# Fitting a minibinder to the mixed surface of a VanY-like peptidase

A site that mixes aromatic and aliphatic side chains with charges of both signs poses an awkward problem: a binder has to cover the greasy parts without stranding polar groups away from water. Here the site belonged to a Flavobacteriia peptidase M15B and M15C DD-carboxypeptidase VanY/endolysin, possibly a single domain of it, and the binder had 74 residues.

Target sequence: MKIKPTIYPYFLGFSLLAITPSCAQKTENQSVIEVDNTQTLDTVNIEQQHFSMDELIGKSKLDLVGKDYQLRPEVAKAFEAMSQEARKAGFRIVVVSSYRNYNYQNGIWERKYKANISKKMKPIDNLNKIIEYSTIPGTSRHHWGTDLDIIDISKGYPKDPLNEKHFNEGGQMHEFKKWLDENAENFGFYLVYTNATDRKGFRYEPWHFSYKAISKPMLAAFKKLDIKTILQNNLLMGSENFSDEFIQKYINENIFDINPSLLP

Starting binder: MSDADEFDPDDIDPDMSDEDAIEALRQFAREQYGDDPEEAEEFARNILEGVAQIENPQDAKEYLLGIMRARRRY

This is the structural model for those sequences.
Amino acid sequence: MKIKPTIYPYFLGFSLLAITPSCAQKTENQSVIEVDNTQTLDTVNIEQQHFSMDELIGKSKLDLVGKDYQLRPEVAKAFEAMSQEARKAGFRIVVVSSYRNYNYQNGIWERKYKANISKKMKPIDNLNKIIEYSTIPGTSRHHWGTDLDIIDISKGYPKDPLNEKHFNEGGQMHEFKKWLDENAENFGFYLVYTNATDRKGFRYEPWHFSYKAISKPMLAAFKKLDIKTILQNNLLMGSENFSDEFIQKYINENIFDINPSLLP
Amino acid sequence: MSDADEFDPDDIDPDMSDEDAIEALRQFAREQYGDDPEEAEEFARNILEGVAQIENPQDAKEYLLGIMRARRRY
């Protein structure tokens, strides 16, 4: 493939954006929001909310906001409040990942599946290897616009940003982890995949937080879906081997064996 | 290099040129926004503007590639 010469990163560091950013309408709402003091954000009124199946599985276009992340407006507002308080404490939060649509997650799935086929893995061993680290497309919490992977760059820009070692004692984000442990829940954010010793499913992810007020109702709605039929009908690579046992284990361990505070 | 068996689908070439890194970011955005090429381009530009705050150009590139690898891995 021919590579077009582009000088974006070095010439356009300040003029890369289109001349007229139409969505950059300055509204006083953002500046005036220094509204109320802290609120108790543990519980939003969770009156019955209706989520379509396509919204729950990442196939619907969501109303998302953000410049270098994509989150539901309420989530973005809470995140910016948390980020402002983190800045006062000396931290600089960057969002590494947030919203992911179905097709994006399916790209990860297919790439890993094909790589395992080239290693001549049996079909079920292939699937089990992929889900050590990756969600089955349609089951990612990143589909909801409520979840984000965050790091602290106050001590530099890591080459491998989503690495547990940075959050451990001696790592550049250890003090940030302690700050998150003490403060994130005040803004409605809860760690998803904890380091509890008896937890199964996905590994510990000290960077992955979820906005509970929305994600907990979404998980409740997701639980009501016929997840087995949905996964089988989506024609994923390897889905002919989605046995009842495989799917039930994945549901129990990868979907629901998470921070209990986030369970409906 | 991460888990270097024969092929690691999470690998992104660390010696990628600046032009290739930008194109990889654009492809990444198109994977996310496949039906809306204007939104994909704006997303890629916003990421590039954030990375441009890093004074050292090589550090900026290495960080950008690290972010893309992380999003492909998890």

All structures and outcomes described here were model predictions, and none came from an experiment. Each design was built on the current lead, initially the starting binder, and compared with it. Target residues are marked as such; all others are the binder's.

## Helix 4 and the face of helix 3

The first design was E39→A + Y63→F + A70→T. In helix 3, E39 had grazed target K61 and Q70. In helix 4, Y63 had rested against target I151, Y157 and P158, and A70 against target L162. The combination was predicted to be very harmful. No reliable binding pose emerged, so the damage could not be traced to a particular mutation.

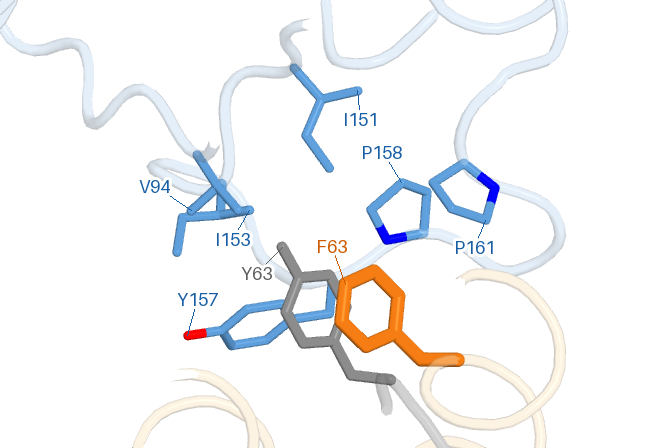
Y63→F near target I151, Y157 and P158, with the old side chain in gray, the new one in orange and target residues in blue. Dashes in these pictures mark polar contacts in a single prediction; the text follows the consensus of the predictions, so the two can differ.

E41→I + F43→L changed helix 3 residues that had no lasting contact with the target. This was computed to be unfavorable, and the binder again could not be placed with confidence. Its internal packing may have suffered, but the contacts offered no explanation.

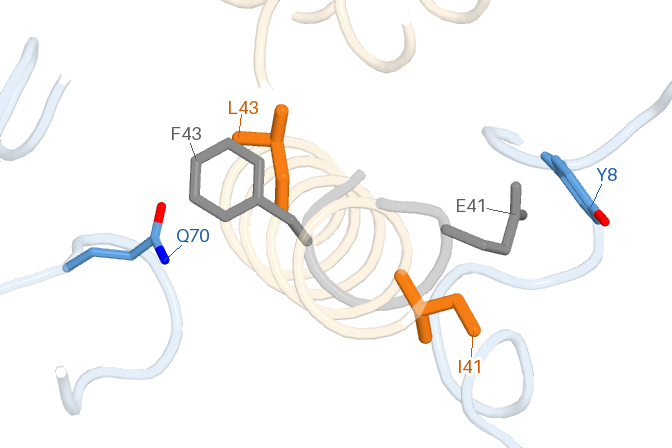
E41→I + F43→L laid onto the earlier design's pose, with target Y8 and Q70.

Next came D5→V + N46→S + Y63→F. D5 in helix 1 had brushed target K119, N46 in helix 3 had lain against target K67 and hydrogen-bonded to its backbone, and Y63 had occupied the patch around target Y157. The modelled interface deteriorated. In a shifted pose, V5 had no steady partner, S46 met target D68, and F63 kept the tyrosine's neighbors while adding target P161. Losing the backbone bond, along with E49's salt bridge to target K67, may have contributed.

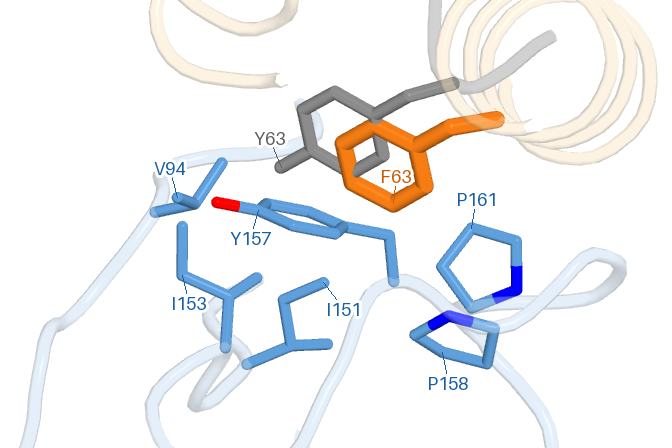
Y63→F among target I151, Y157, P158 and P161.

In D18→T + N46→M + R73→K, D18 in helix 2 had touched target Y10, N46 had bonded to the backbone of target K67, and R73, at the end of helix 4, had used its own backbone to bond to target K112 and S134. Predicted affinity rose sharply, and this became the current lead.

The binder repositioned, leaving T18 without a stable contact. M46 stretched along target D68, Y69 and Q70, while K73 kept the bond to target K112, leaned on target Y133 and formed a salt bridge with target D160. Y33 and F43 also reached target Y104, and E39 hydrogen-bonded to target N101. A flexible methionine and a well-placed lysine plausibly supported this arrangement, though their effects were not separated.

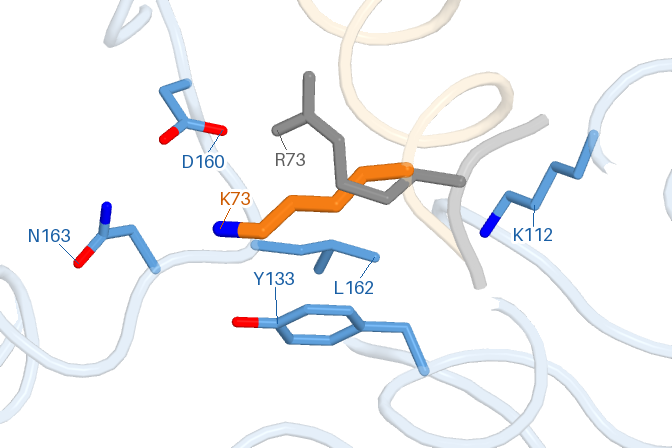
R73→K with target K112, Y133 and D160.

## Around target Y157, D160 and Y104

I54→L + A70→E altered a loop residue that had sat against target Y157 and the alanine beside target L162. Predicted affinity fell. L54 only skimmed target I153, and E70 lay against target V96, P161 and L162, close to target D160. Placing a carboxylate among nonpolar groups and near another acid was probably costly, as the looser loop contact may also have been.

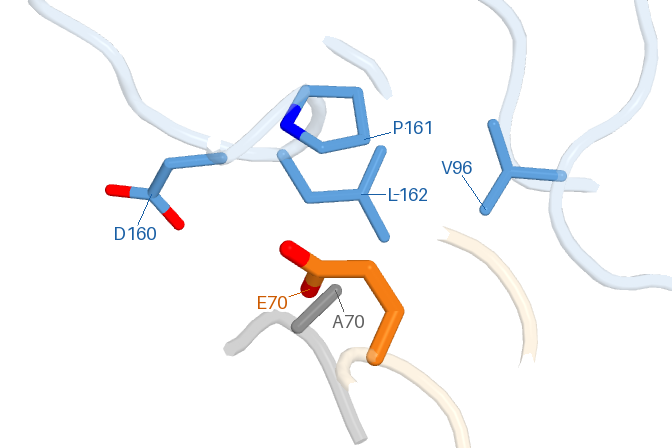
A70→E beside target V96, D160, P161 and L162.

M46→N + K73→Y replaced the methionine lying along target D68 to Q70 and the lysine paired with target D160. The modelled interface deteriorated badly. N46 recovered its bond to the backbone of target K67, but Y73 made only glancing contacts and no salt bridge. The restored hydrogen bond apparently could not make up for the lost packing and charge pairing.

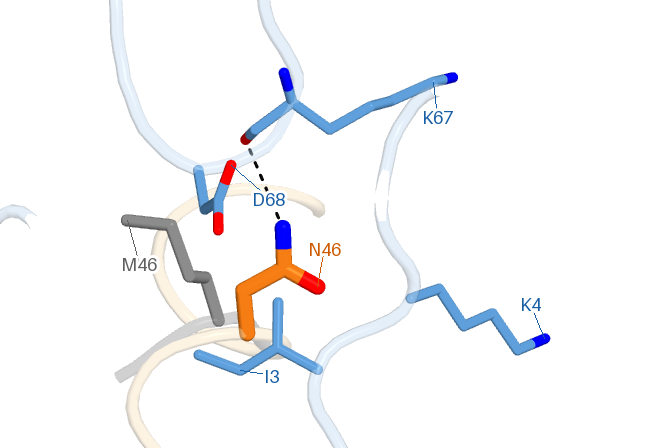
M46→N near target K67 and D68, with the old binder laid onto the new pose.

The next design was Y33→R + I54→F + R71→D. Y33 in helix 2 had contacted target Y104, and I54 target Y157. R71 in helix 4 had hydrogen-bonded to target S97, target Y104 and the backbone of target V96, despite the nearby positive charge of target R100. The set was computed to be strongly unfavorable. F54 reached target I153 and Y157, but R33 hardly met target Y104. D71 still bonded to that tyrosine but lost target V96 and S97, suggesting that aspartate was too short to span the arginine's partners.

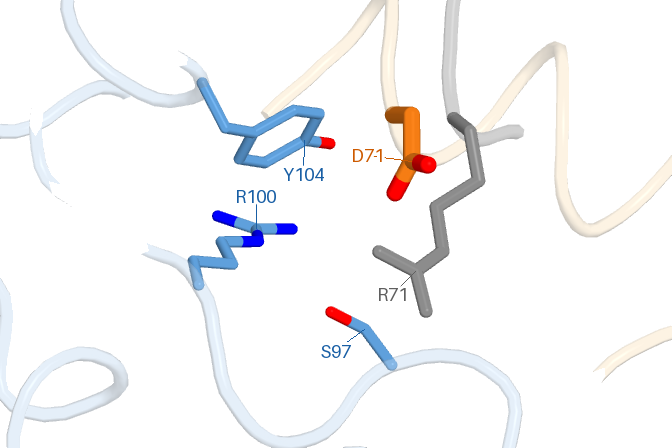
R71→D with target S97, R100 and Y104, the old binder superimposed on the new pose.

D59→W + G66→A enlarged two helix 4 residues. D59 had leaned on target Y157, while G66 had lightly touched target P158, K159 and P161. The pair was predicted to be highly harmful. The pose moved, with A66 against target P161 and W59 scarcely reaching target Y157. There may have been little room for added bulk where the helix passed this target loop.

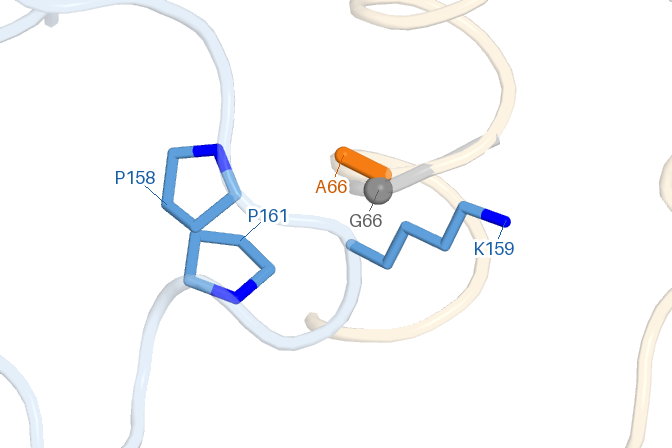
G66→A opposite target P158, K159 and P161.

## The target's K67 loop and the binder's C-terminus

E42→Q + R45→D + E49→I rearranged the charges on helix 3. E42 and R45 had made marginal contact with target Q70 and K67, respectively, and E49 had rested on target K67 and D68. The mutations were predicted to be harmless but brought no gain, and were not kept. Q42 and D45 had no persistent partners, while I49 stayed on target K67. This edge seemed fairly tolerant, although opposing effects could have cancelled.

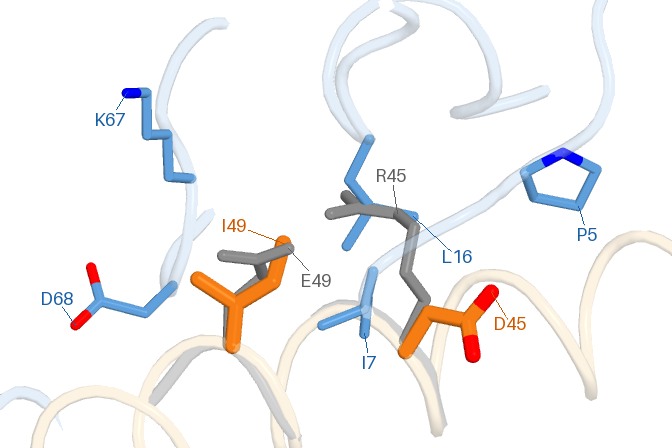
E49→I + R45→D near target K67 and D68, with the old binder placed on the new pose.

In Q32→E + M46→N + K73→D, Q32 in helix 2 had touched target Y104 and bonded to its backbone, M46 had covered target D68 to Q70, and K73 had paired with target D160. Predicted affinity fell steeply, and no trustworthy pose was found. Possible causes included the loss of glutamine's hydrogen-bond donor, reduced packing at 46 and an acid facing target D160.

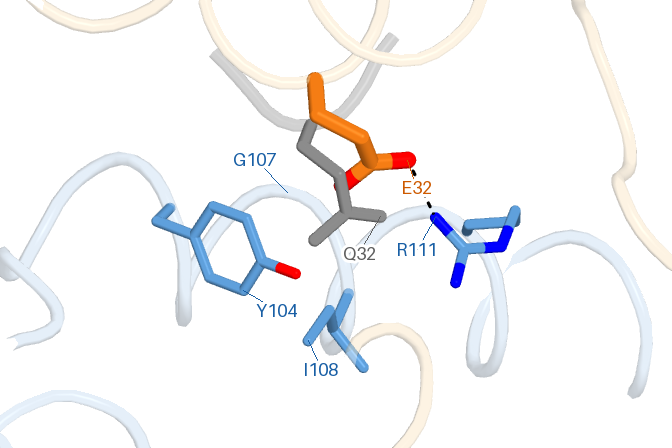
Q32→E with target Y104, G107, I108 and R111.

Y74→L changed only the terminal residue, whose ring had nestled against target Y133, L162 and W207 while its backbone bonded to target R100. This was computed to be very unfavorable. L74 touched target R100 and L162 and made a backbone bond to target S134, but lost the aromatic neighbors. Hydrophobicity alone seemed insufficient without the reach and flat face of a ring.

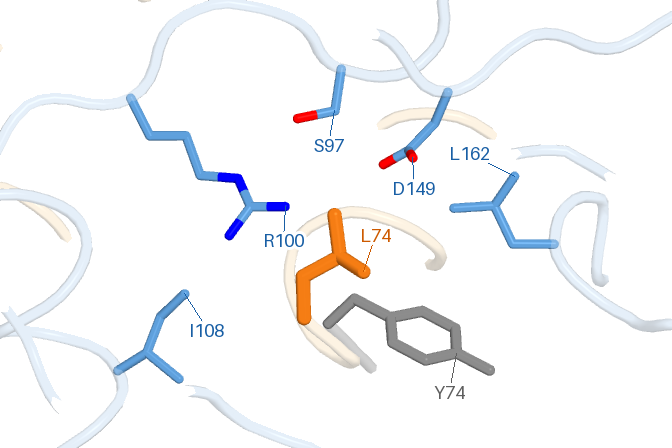
Y74→L near target R100, I108 and L162, with the old binder overlaid on the new pose.

E49→R + N56→D changed the glutamate beside target K67 and D68, plus a loop residue with no regular target contact. The modelled interface improved, and both mutations entered the current lead. With the pose adjusted, R49 lay along target K67 and hydrogen-bonded to its backbone, while D56 remained unengaged. Arginine can donate to a backbone carbonyl as glutamate cannot, which was a plausible explanation, but an indirect contribution from D56 remained possible.

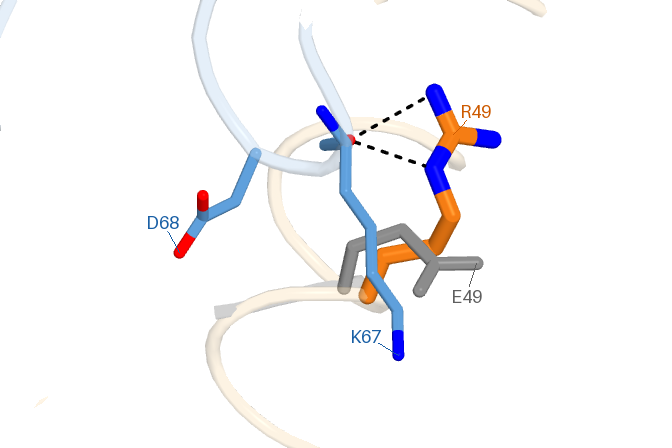
E49→R alongside target K67 and D68.

## The target's tyrosines and their neighbors

R71→T replaced the arginine that had spanned target V96, S97 and Y104. Predicted affinity dropped sharply. T71 still hydrogen-bonded to target Y104 and also touched target I108, but lost target V96 and S97. As the binder shifted, I54, R69 and R72 lost contacts too. Like aspartate, threonine probably lacked the necessary reach, and relieving the repulsion from target R100 did not compensate.

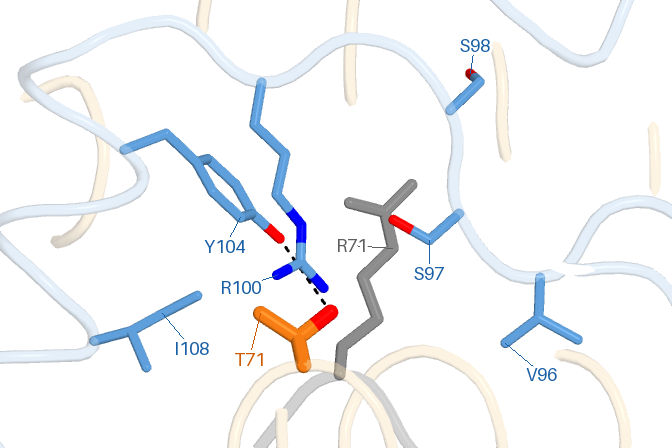
R71→T among target V96, S97, R100, Y104 and I108.

With F43→W + R49→E, the old phenylalanine had rested on target Y104 and the arginine had bonded to the backbone of target K67. The modelled interface deteriorated greatly. W43 only grazed target Y104, and E49 stayed beside target K67 without the hydrogen bond. Both an oversized ring and the missing donor could have mattered.

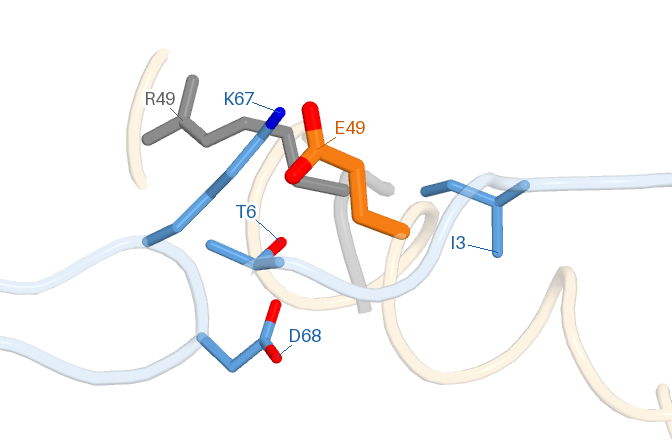
R49→E with target K67 and D68.

Y33→F removed the hydroxyl from another ring in contact with target Y104. It was computed to be neutral and was not carried forward. F33 held the same contact, which suggested that the hydroxyl contributed little in this pose.

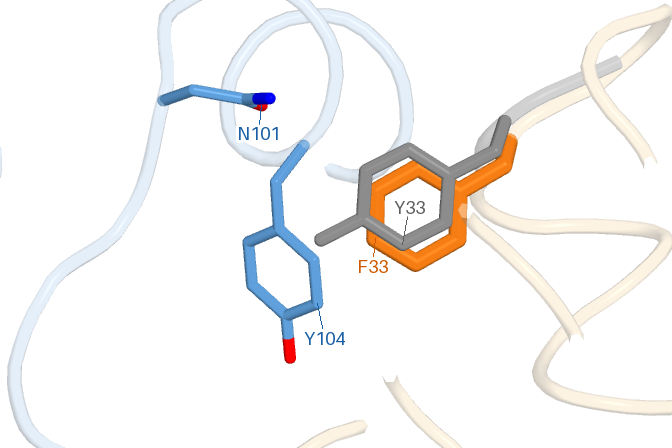
Y33→F next to target N101 and Y104.

Y63→L changed a helix 4 residue that by then lay against target V94 and Y157. The mutation was predicted to be helpful and joined the current lead. L63 kept those partners, while R71 gained a hydrogen bond to target S97 and I67 lost contact with target V96. A smaller side chain may have let the helix settle better, though the local contacts did not explain the gain. Phenylalanine had been tried here only with other mutations, so it offered no clean comparison.

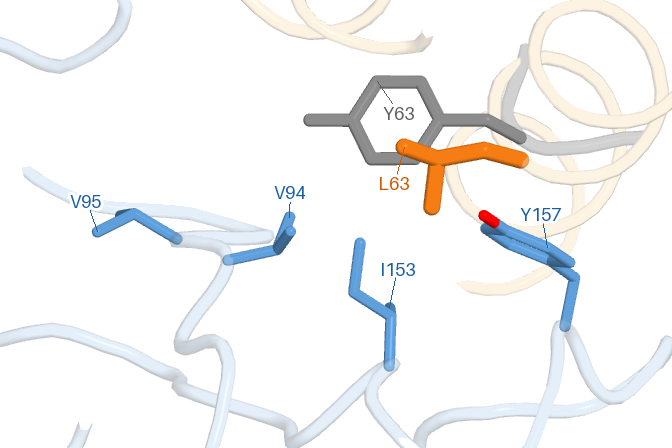
Y63→L amid target V94, V95, I153 and Y157.

K73→D + Y74→W replaced the lysine bridging to target D160 and the tyrosine seated against target Y133, L162 and W207. Predicted affinity fell. D73 found a salt bridge with target K112, and W74 contacted target L162, E205 and W207, but neither retained target Y133. The new charge pair and larger ring may have only partly replaced the old interactions.

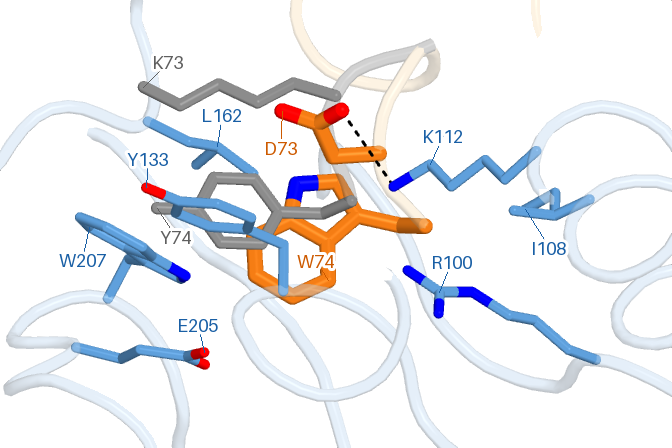
K73→D + Y74→W with target K112, Y133, L162, E205 and W207.

## The interface as a whole

The best design overall was the lead obtained with Y63→L. It carried D18→T + N46→M + E49→R + N56→D + Y63→L + R73→K, and its confidently modelled interface was computed to be far more favorable than the starting one.

Final binder: MSDADEFDPDDIDPDMSTEDAIEALRQFAREQYGDDPEEAEEFARMILRGVAQIEDPQDAKELLLGIMRARRKY

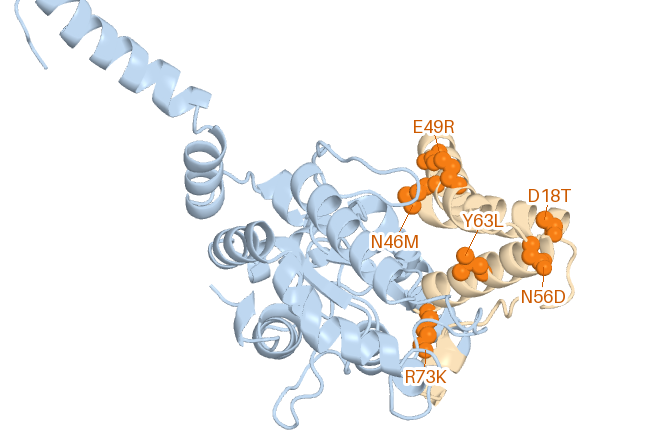
The whole final complex, with the target in pale blue, the binder in pale orange and side chains that differ from the start as orange spheres.

The predictions favored a binder anchored through its C-terminal end. The clearest evidence, from single mutations, supported a long hydrogen-bonding arginine at 71, reaching target V96, S97 and Y104, and an aromatic tyrosine at 74, against target Y133, L162 and W207. At 63, leucine was preferred to tyrosine beside target V94 and Y157, while either tyrosine or phenylalanine at 33 suited target Y104.

Combined mutations pointed less directly to lysine at 73 for target D160, flexible nonpolar methionine at 46 for target D68 to Q70, and arginine at 49 for the backbone of target K67. The predictions argued against a short side chain at 71 or leucine at 74 and, more tentatively, against acids at 32, 70 or 73 and extra bulk at 43, 59 or 66.